The target is a DUF1425 domain-containing protein from Alkanindiges hydrocarboniclasticus, possibly just one domain of it. Its binding site combines strands with neighboring loops.

Target sequence: MHALLITSPQQKISGQIPYLAIQKLITGQQARHLLVQAQLFNSSGARQLIDYRVRWLDTNGIQVDTYMPWQVFSVEARQSAVLKVVAPNMQARDFVLELKRHD

Starting binder, a 74-residue minibinder: MSYEEIFLRALKENPELLEAFKNIDKNPEAKEIVKKLLEEEFEKEGISKEDYEEFIKNAIDYHFYKYKKALKKR

Co-folded model of the target and the binder:
């Protein structure tokens, strides 16, 4: 598996959550499926719950016909955690990671 | 073999898995059965939990979406 560090992660992320920073955004492949890993840092004093999902894109930037419901992810106060998503098909070549606060 | 190919082969070859898969929206037990049986298939291929768990979770939702969409086209 070859990992690529994305140098401008904000271009691949939709949504903004206070006190939650994207420290690294890495892509790779697992058995020919696109792999996305995001290291998130919670700079606040409280555990944060977020909702996330991925919009998968083909080589032309067109959204692939996929389905992913919102998933819940937590980051402990003053800690980092790694969010990992694997594409469900092999048509996905790019992505947008969507984030929002978990209500 | 790609993970999607392992997934689809398992559905084709395992009647218990396919039956549970068709009923994922009917009860939460069906989804757990599907997840368990798929995990066993990936383990048989020598793939670690760390490598398959996020794929299986995402693939179940995606393939059920495709299955339901195909039913509506009939």
């Amino acid at each position: 598996m070859h990992a690529l560090l994305i140098t401008s992660p904000q271009q691949k992320i939709s949504g903004q959550i206070p006190y939650l920073a994207i420290q690294k955004l890495i892509t790779g492949q697992q058995a020919r499926h696109l792999l996305v890993q995001a290291q998130l840092f919670n700079s606040s004093g409280a555990r944060q719950l977020i909702d996330y999902r991925v919009r998968w894109l083909d080589t032309n930037g067109i959204q692939v016909d996929t389905y992913m419901p919102w998933q819940v992810f937590s980051v402990e106060a003053r800690q980092s955690a790694v969010l990992k998503v694997v594409a469900p098909n092999m048509q996905a070549r790019d992505f947008v990671l969507e984030l929002k606060r978990h209500d | 073999m790609s993970y999607e190919e392992i997934f689809l082969r398992a559905l084709k070859e395992n009647p218990e898995l396919l039956e549970a898969f068709k009923n994922i929206d009917k009860n939460p037990e069906a989804k757990e059965i599907v997840k368990k049986l798929l995990e066993e298939e990936f383990e048989k291929e020598g793939i670690s939990k760390e490598d398959y768990e996020e794929f299986i979770k995402n693939a179940i939702d995606y393939h059920f979406y495709k299955y339901k969409k195909a039913l509506k086209k009939r």

The binder's first helix meets target residues 30 to 33 and Asn89, while its fourth runs along target residues 84 to 89 and the 65 to 69 loop. All structures and outcomes here come from computation, with no assay behind them. Each step mutates the incumbent, the best binder so far.

## Step 1: E4G

Binder Glu4, in the first helix, makes a backbone hydrogen bond to target His33 and rests against target Asn89. So here's the deal with the E4G variant: it is predicted to bind far worse. No reliable pose emerges. Glycine has no side chain to pack and probably loosens the helix.

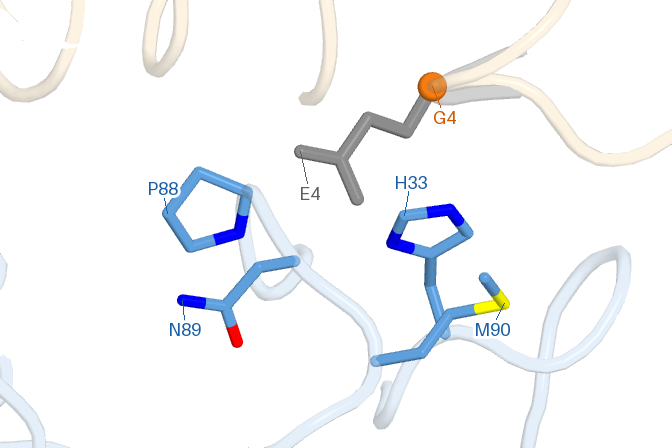
E4G overlaid on the incumbent's pose near target His33 and Asn89, with the old side chain gray, the new residue orange and target residues blue. Only one of the repeated predictions is pictured each time, with dashes for its possible hydrogen bonds; a bond that most other predictions lack is treated as absent in the text.

## Step 2: Y3W+E50Q

Binder Tyr3 lies against target Gln30 and Ala31, and binder Glu50, in the fourth helix, has a backbone hydrogen bond with target Lys84. Y3W+E50Q is computed to be unfavorable for binding. Its placement is uncertain, and either the bulkier ring or the lost charge could be responsible.

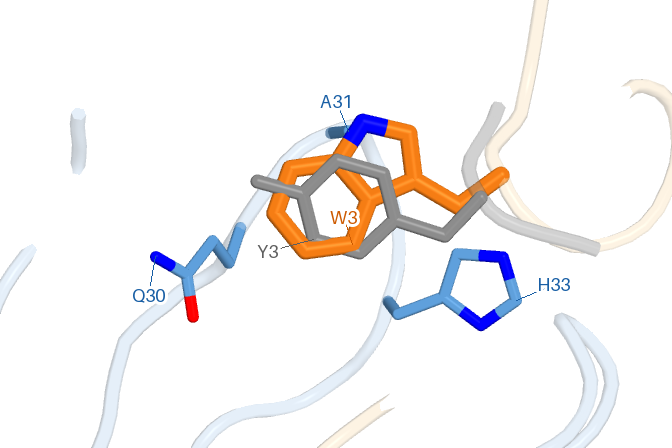
Y3W with target Gln30, Ala31 and His33.

## Step 3: Y3F+K69E

Binder Tyr3 covers target Gln30 and Ala31, while binder Lys69 forms a salt bridge with target Asp65. Here Y3F+K69E lowers predicted binding. Phenylalanine keeps the packing, but glutamate finds no lasting partner. Charge reversal beside an aspartate is a plausible cost, though the missing hydroxyl may also matter.

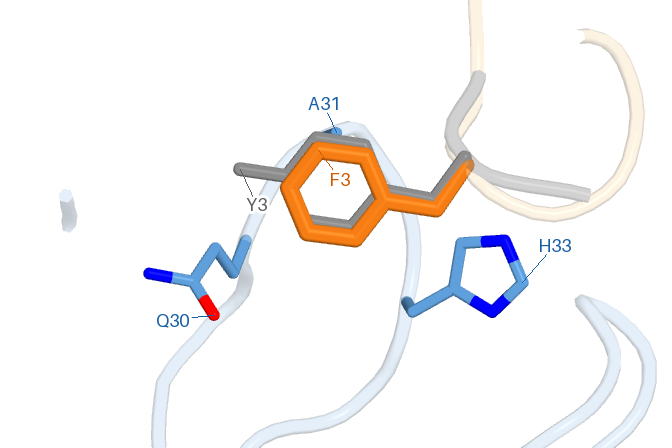
Y3F with target Gln30, Ala31 and His33.

## Step 4: Y3L+D51N

Binder Tyr3 and Asp51 both meet target Gln30, by packing and hydrogen bonding respectively. The Y3L+D51N variant is expected to bind worse. Yet leucine also reaches target His33, asparagine adds contacts with Gln30, and binder Asn58 bonds to target Gln71. The contacts do not explain the decline.

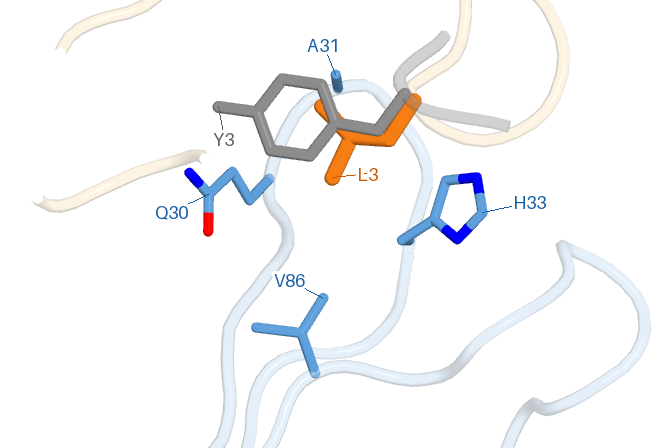
Y3L with target Gln30, Ala31, His33 and Val86.

## Step 5: E4D+Y65R

Binder Glu4 touches target His33 and Asn89. Binder Tyr65 hydrogen-bonds to target Asp65 and packs against it and target Tyr67. E4D+Y65R is strongly unfavorable for modelled binding. With no dependable pose, we cannot separate shortening the acid from removing the ring.

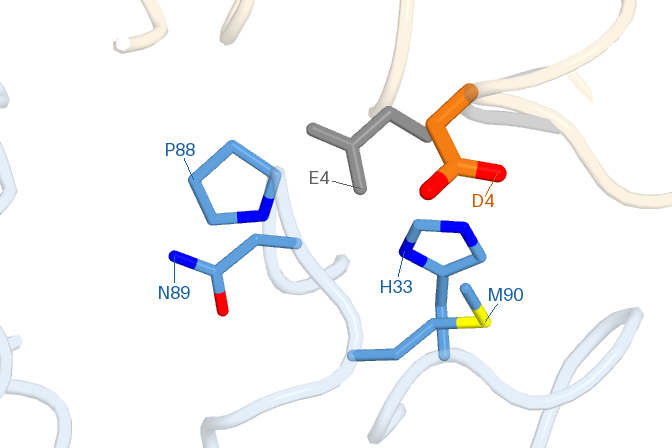
E4D overlaid on the incumbent's pose near target His33 and Asn89.

## Step 6: D51S

Binder Asp51 hydrogen-bonds to target Gln30. Here D51S sharply lowers predicted binding. The complex cannot be placed with confidence. Serine can also form hydrogen bonds, so aspartate's reach or negative charge probably matters.

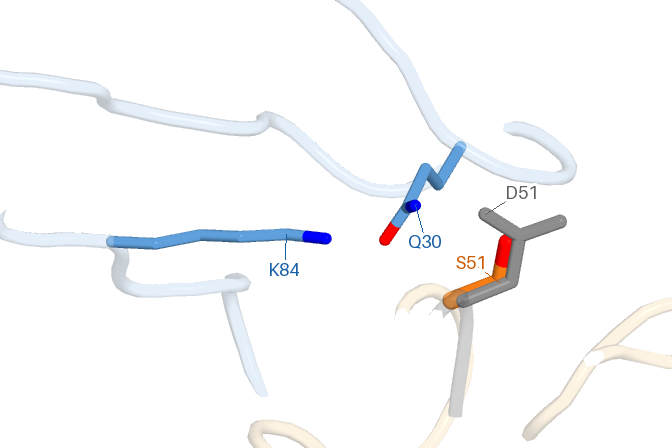
D51S overlaid on the incumbent's pose near target Gln30 and Lys84.

## Step 7: E5M+K57R

Binder Glu5 forms a salt bridge with target Arg32, and binder Lys57 grazes target Tyr52 and Gln71. The E5M+K57R variant is predicted to bind far worse. No clear pose results. Neutral methionine cannot keep the salt bridge, a likely cost, but the new arginine may contribute.

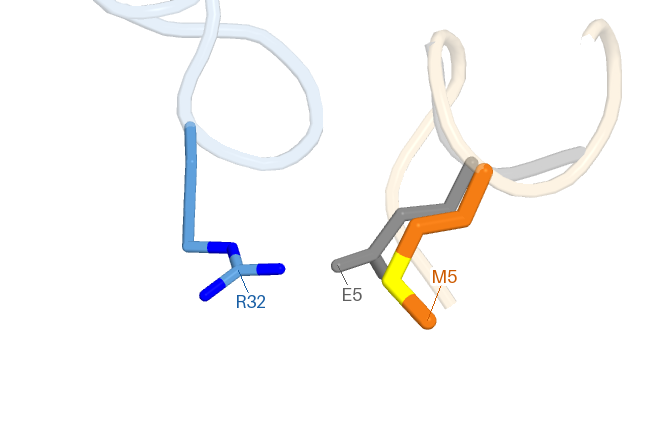
E5M overlaid on the incumbent's pose near target Arg32.

## Step 8: D51Q+E54R

Binder Asp51 bonds to target Gln30, and binder Glu54 leans on target Lys84. D51Q+E54R is computed to be highly unfavorable for binding. The binder's position is unresolved. Removing two acids and adding a positive charge near a target lysine may be the problem.

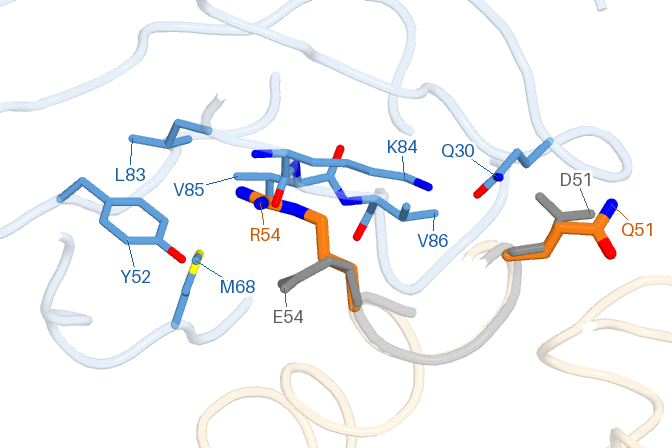
D51Q+E54R overlaid on the incumbent's pose near target Gln30, Lys84 and Val86.

## Step 9: F55Y

Binder Phe55, in the fourth helix, sits against target His33, Val86 and Pro88. Here F55Y raises predicted binding, and it becomes the incumbent. Tyrosine keeps the same partners. Elsewhere, binder Tyr3 gains packing and a backbone hydrogen bond with His33, and binder Asn58 bonds to target Gln71. The added hydroxyl shows no bond to the target, so it may help indirectly by adjusting the fit.

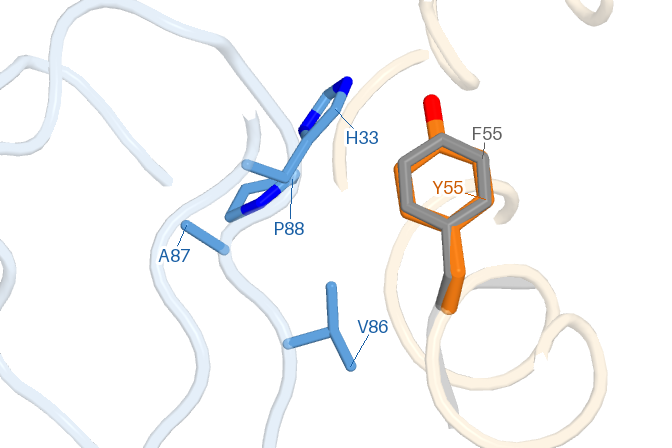
F55Y with target His33, Val86, Ala87 and Pro88.

## Step 10: E4F

Binder Glu4 still contacts target His33 and Asn89. So here's the deal with E4F: it is expected to bind worse. The backbone bond survives, but the packing on Asn89 goes. Binder Tyr62 shifts from target Thr66 and Asn89 toward target Asp65 and Tyr67, and binder Tyr65 loses its bond to Asp65. The new ring seems to disturb the neighboring contacts.

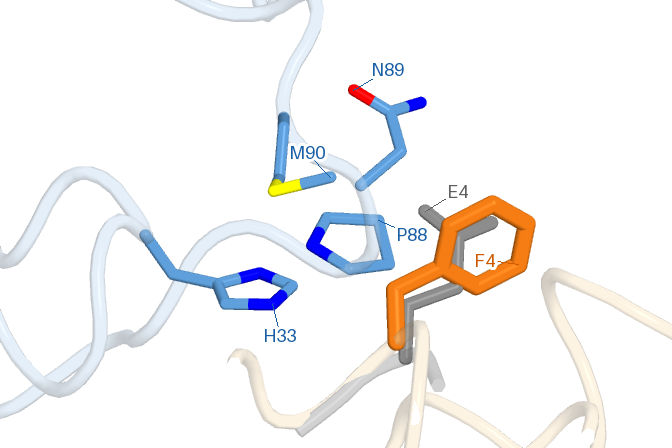
E4F with target His33, Pro88, Asn89 and Met90.

## Step 11: Y65K

Binder Tyr65 lies across target Asp65, Thr66 and Tyr67, hydrogen-bonding to the aspartate. Y65K is strongly unfavorable for predicted binding. No trustworthy pose remains. As arginine in step 5 also suggests, a positive charge apparently cannot replace the broad ring, even beside an acid.

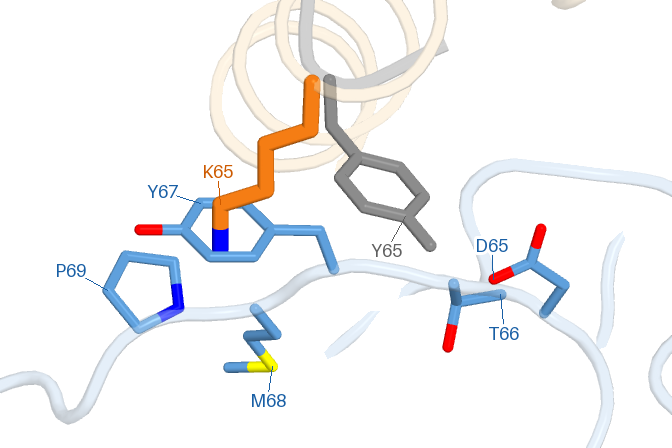
Y65K overlaid on the incumbent's pose near target Asp65, Thr66 and Tyr67.

## Step 12: E54A+K57T

Binder Glu54 rests on target Lys84, and binder Lys57 now hydrogen-bonds to target Tyr52 and Gln71. Here E54A+K57T raises computed binding, and both mutations join the incumbent. Alanine keeps the Lys84 contact and gains a backbone-to-backbone hydrogen bond with target Val86, while threonine has no stable partner. Binder Asp51 adds packing on target Gln30, and binder Tyr55 on target Ala87. Smaller side chains may let the helix settle closer, though neither mutation is tested alone.

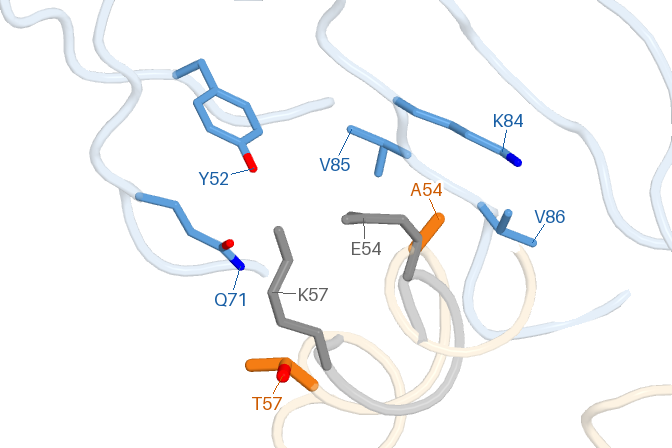
E54A+K57T with target Tyr52, Gln71, Lys84 and Val86.

## Step 13: Y3F

Binder Tyr3 now packs against target Gln30, Ala31, His33 and Val86, with a hydrogen bond to Gln30 and a backbone one to His33. The Y3F variant is predicted to bind worse. Phenylalanine keeps everything but the Gln30 bond, and binder Asp51 changes how it bonds to that glutamine. Only the hydroxyl is removed, so its hydrogen bond probably contributes.

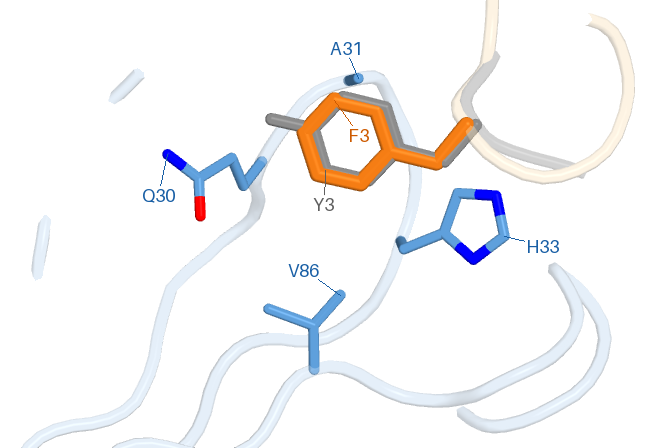
Y3F with target Gln30, Ala31, His33 and Val86.

## Step 14: K66L

Binder Lys66, in the fourth helix, only brushes target Asp65. K66L is favorable for modelled binding and enters the incumbent. Leucine makes no persistent target contact, so the interface offers no explanation. It might stabilize the binder itself.

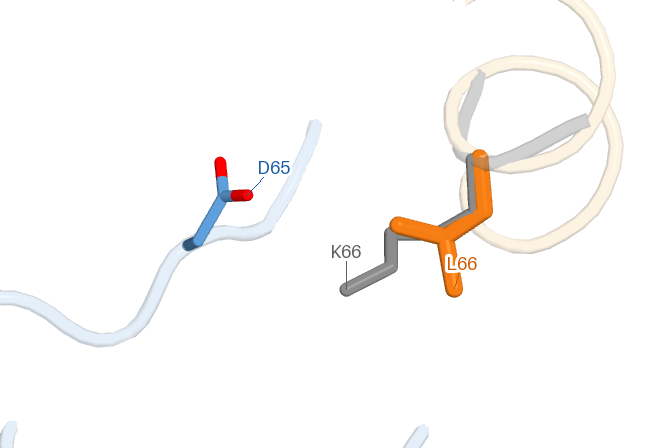
K66L with target Asp65.

## Step 15: Y62H

Binder Tyr62 packs against target Thr66, Pro88 and Asn89 and hydrogen-bonds to Asn89. Here Y62H greatly lowers predicted binding. Histidine keeps Thr66 and Pro88 but loses Asn89, probably because it is shorter. Binder Asn58 gains a bond to target Gln71, but binder Asp51 loses a salt bridge with target Lys84, and binder Asp61 leaves target Pro69.

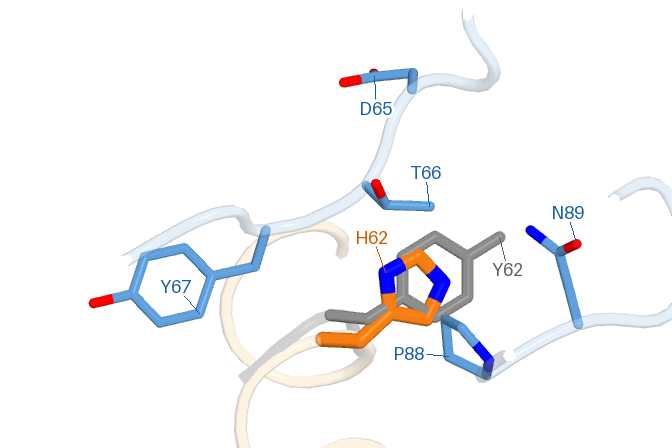
Y62H with target Thr66, Pro88 and Asn89.

## Step 16: E4L

Binder Glu4 holds its contacts with target His33 and Asn89. The E4L variant is expected to bind far worse. Leucine keeps only the His33 backbone bond. Binder Glu50 also loses its bond to target Lys84, and binder Tyr65 separates from target Asp65. Together with glycine and phenylalanine, this suggests that glutamate's long, polar side chain helps seat the binder.

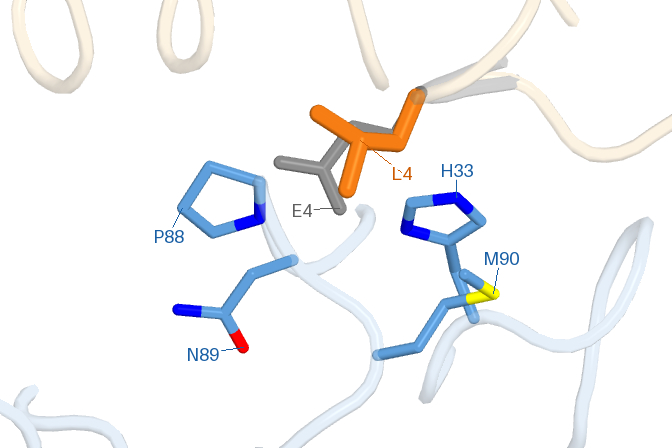
E4L with target His33, Pro88, Asn89 and Met90.

## What the target wants

The best design, from step 14, carries E54A+F55Y+K57T+K66L. It is predicted to bind far better than the start, with a confidently modelled interface.

Final sequence: MSYEEIFLRALKENPELLEAFKNIDKNPEAKEIVKKLLEEEFEKEGISKEDYEAYITNAIDYHFYLYKKALKKR

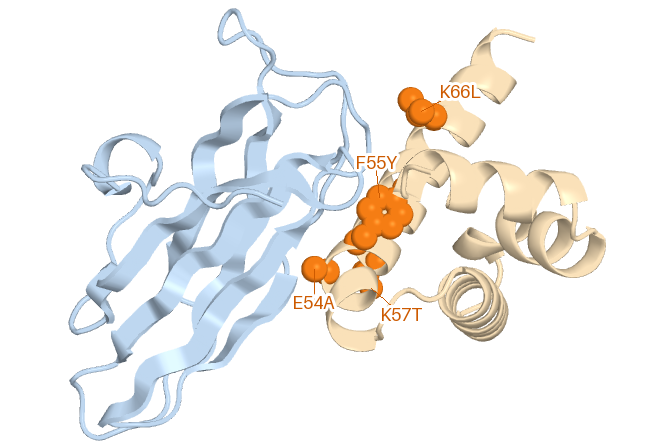
The final complex, with the target pale blue, the binder pale orange and the side chains changed from the start as orange spheres.

The predictions favor tyrosines at four binder positions: 3 against target Gln30 and His33, 55 over target Val86 and Pro88, 62 reaching target Asn89, and 65 across target residues 65 to 67. They also favor glutamate at binder position 4, beside target Asn89, and aspartate at 51, between target Gln30 and Lys84.

The salt bridges from binder Glu5 to target Arg32 and from binder Lys69 to target Asp65 look worth keeping, although each is tested only alongside another mutation. Small residues at binder positions 54 and 57 are favored as a pair, and leucine at 66 for reasons that remain unclear.

The predictions argue against glycine or hydrophobic residues at binder position 4, serine at 51, histidine at 62, a positive side chain at 65, and removing the hydroxyl at 3 or 55.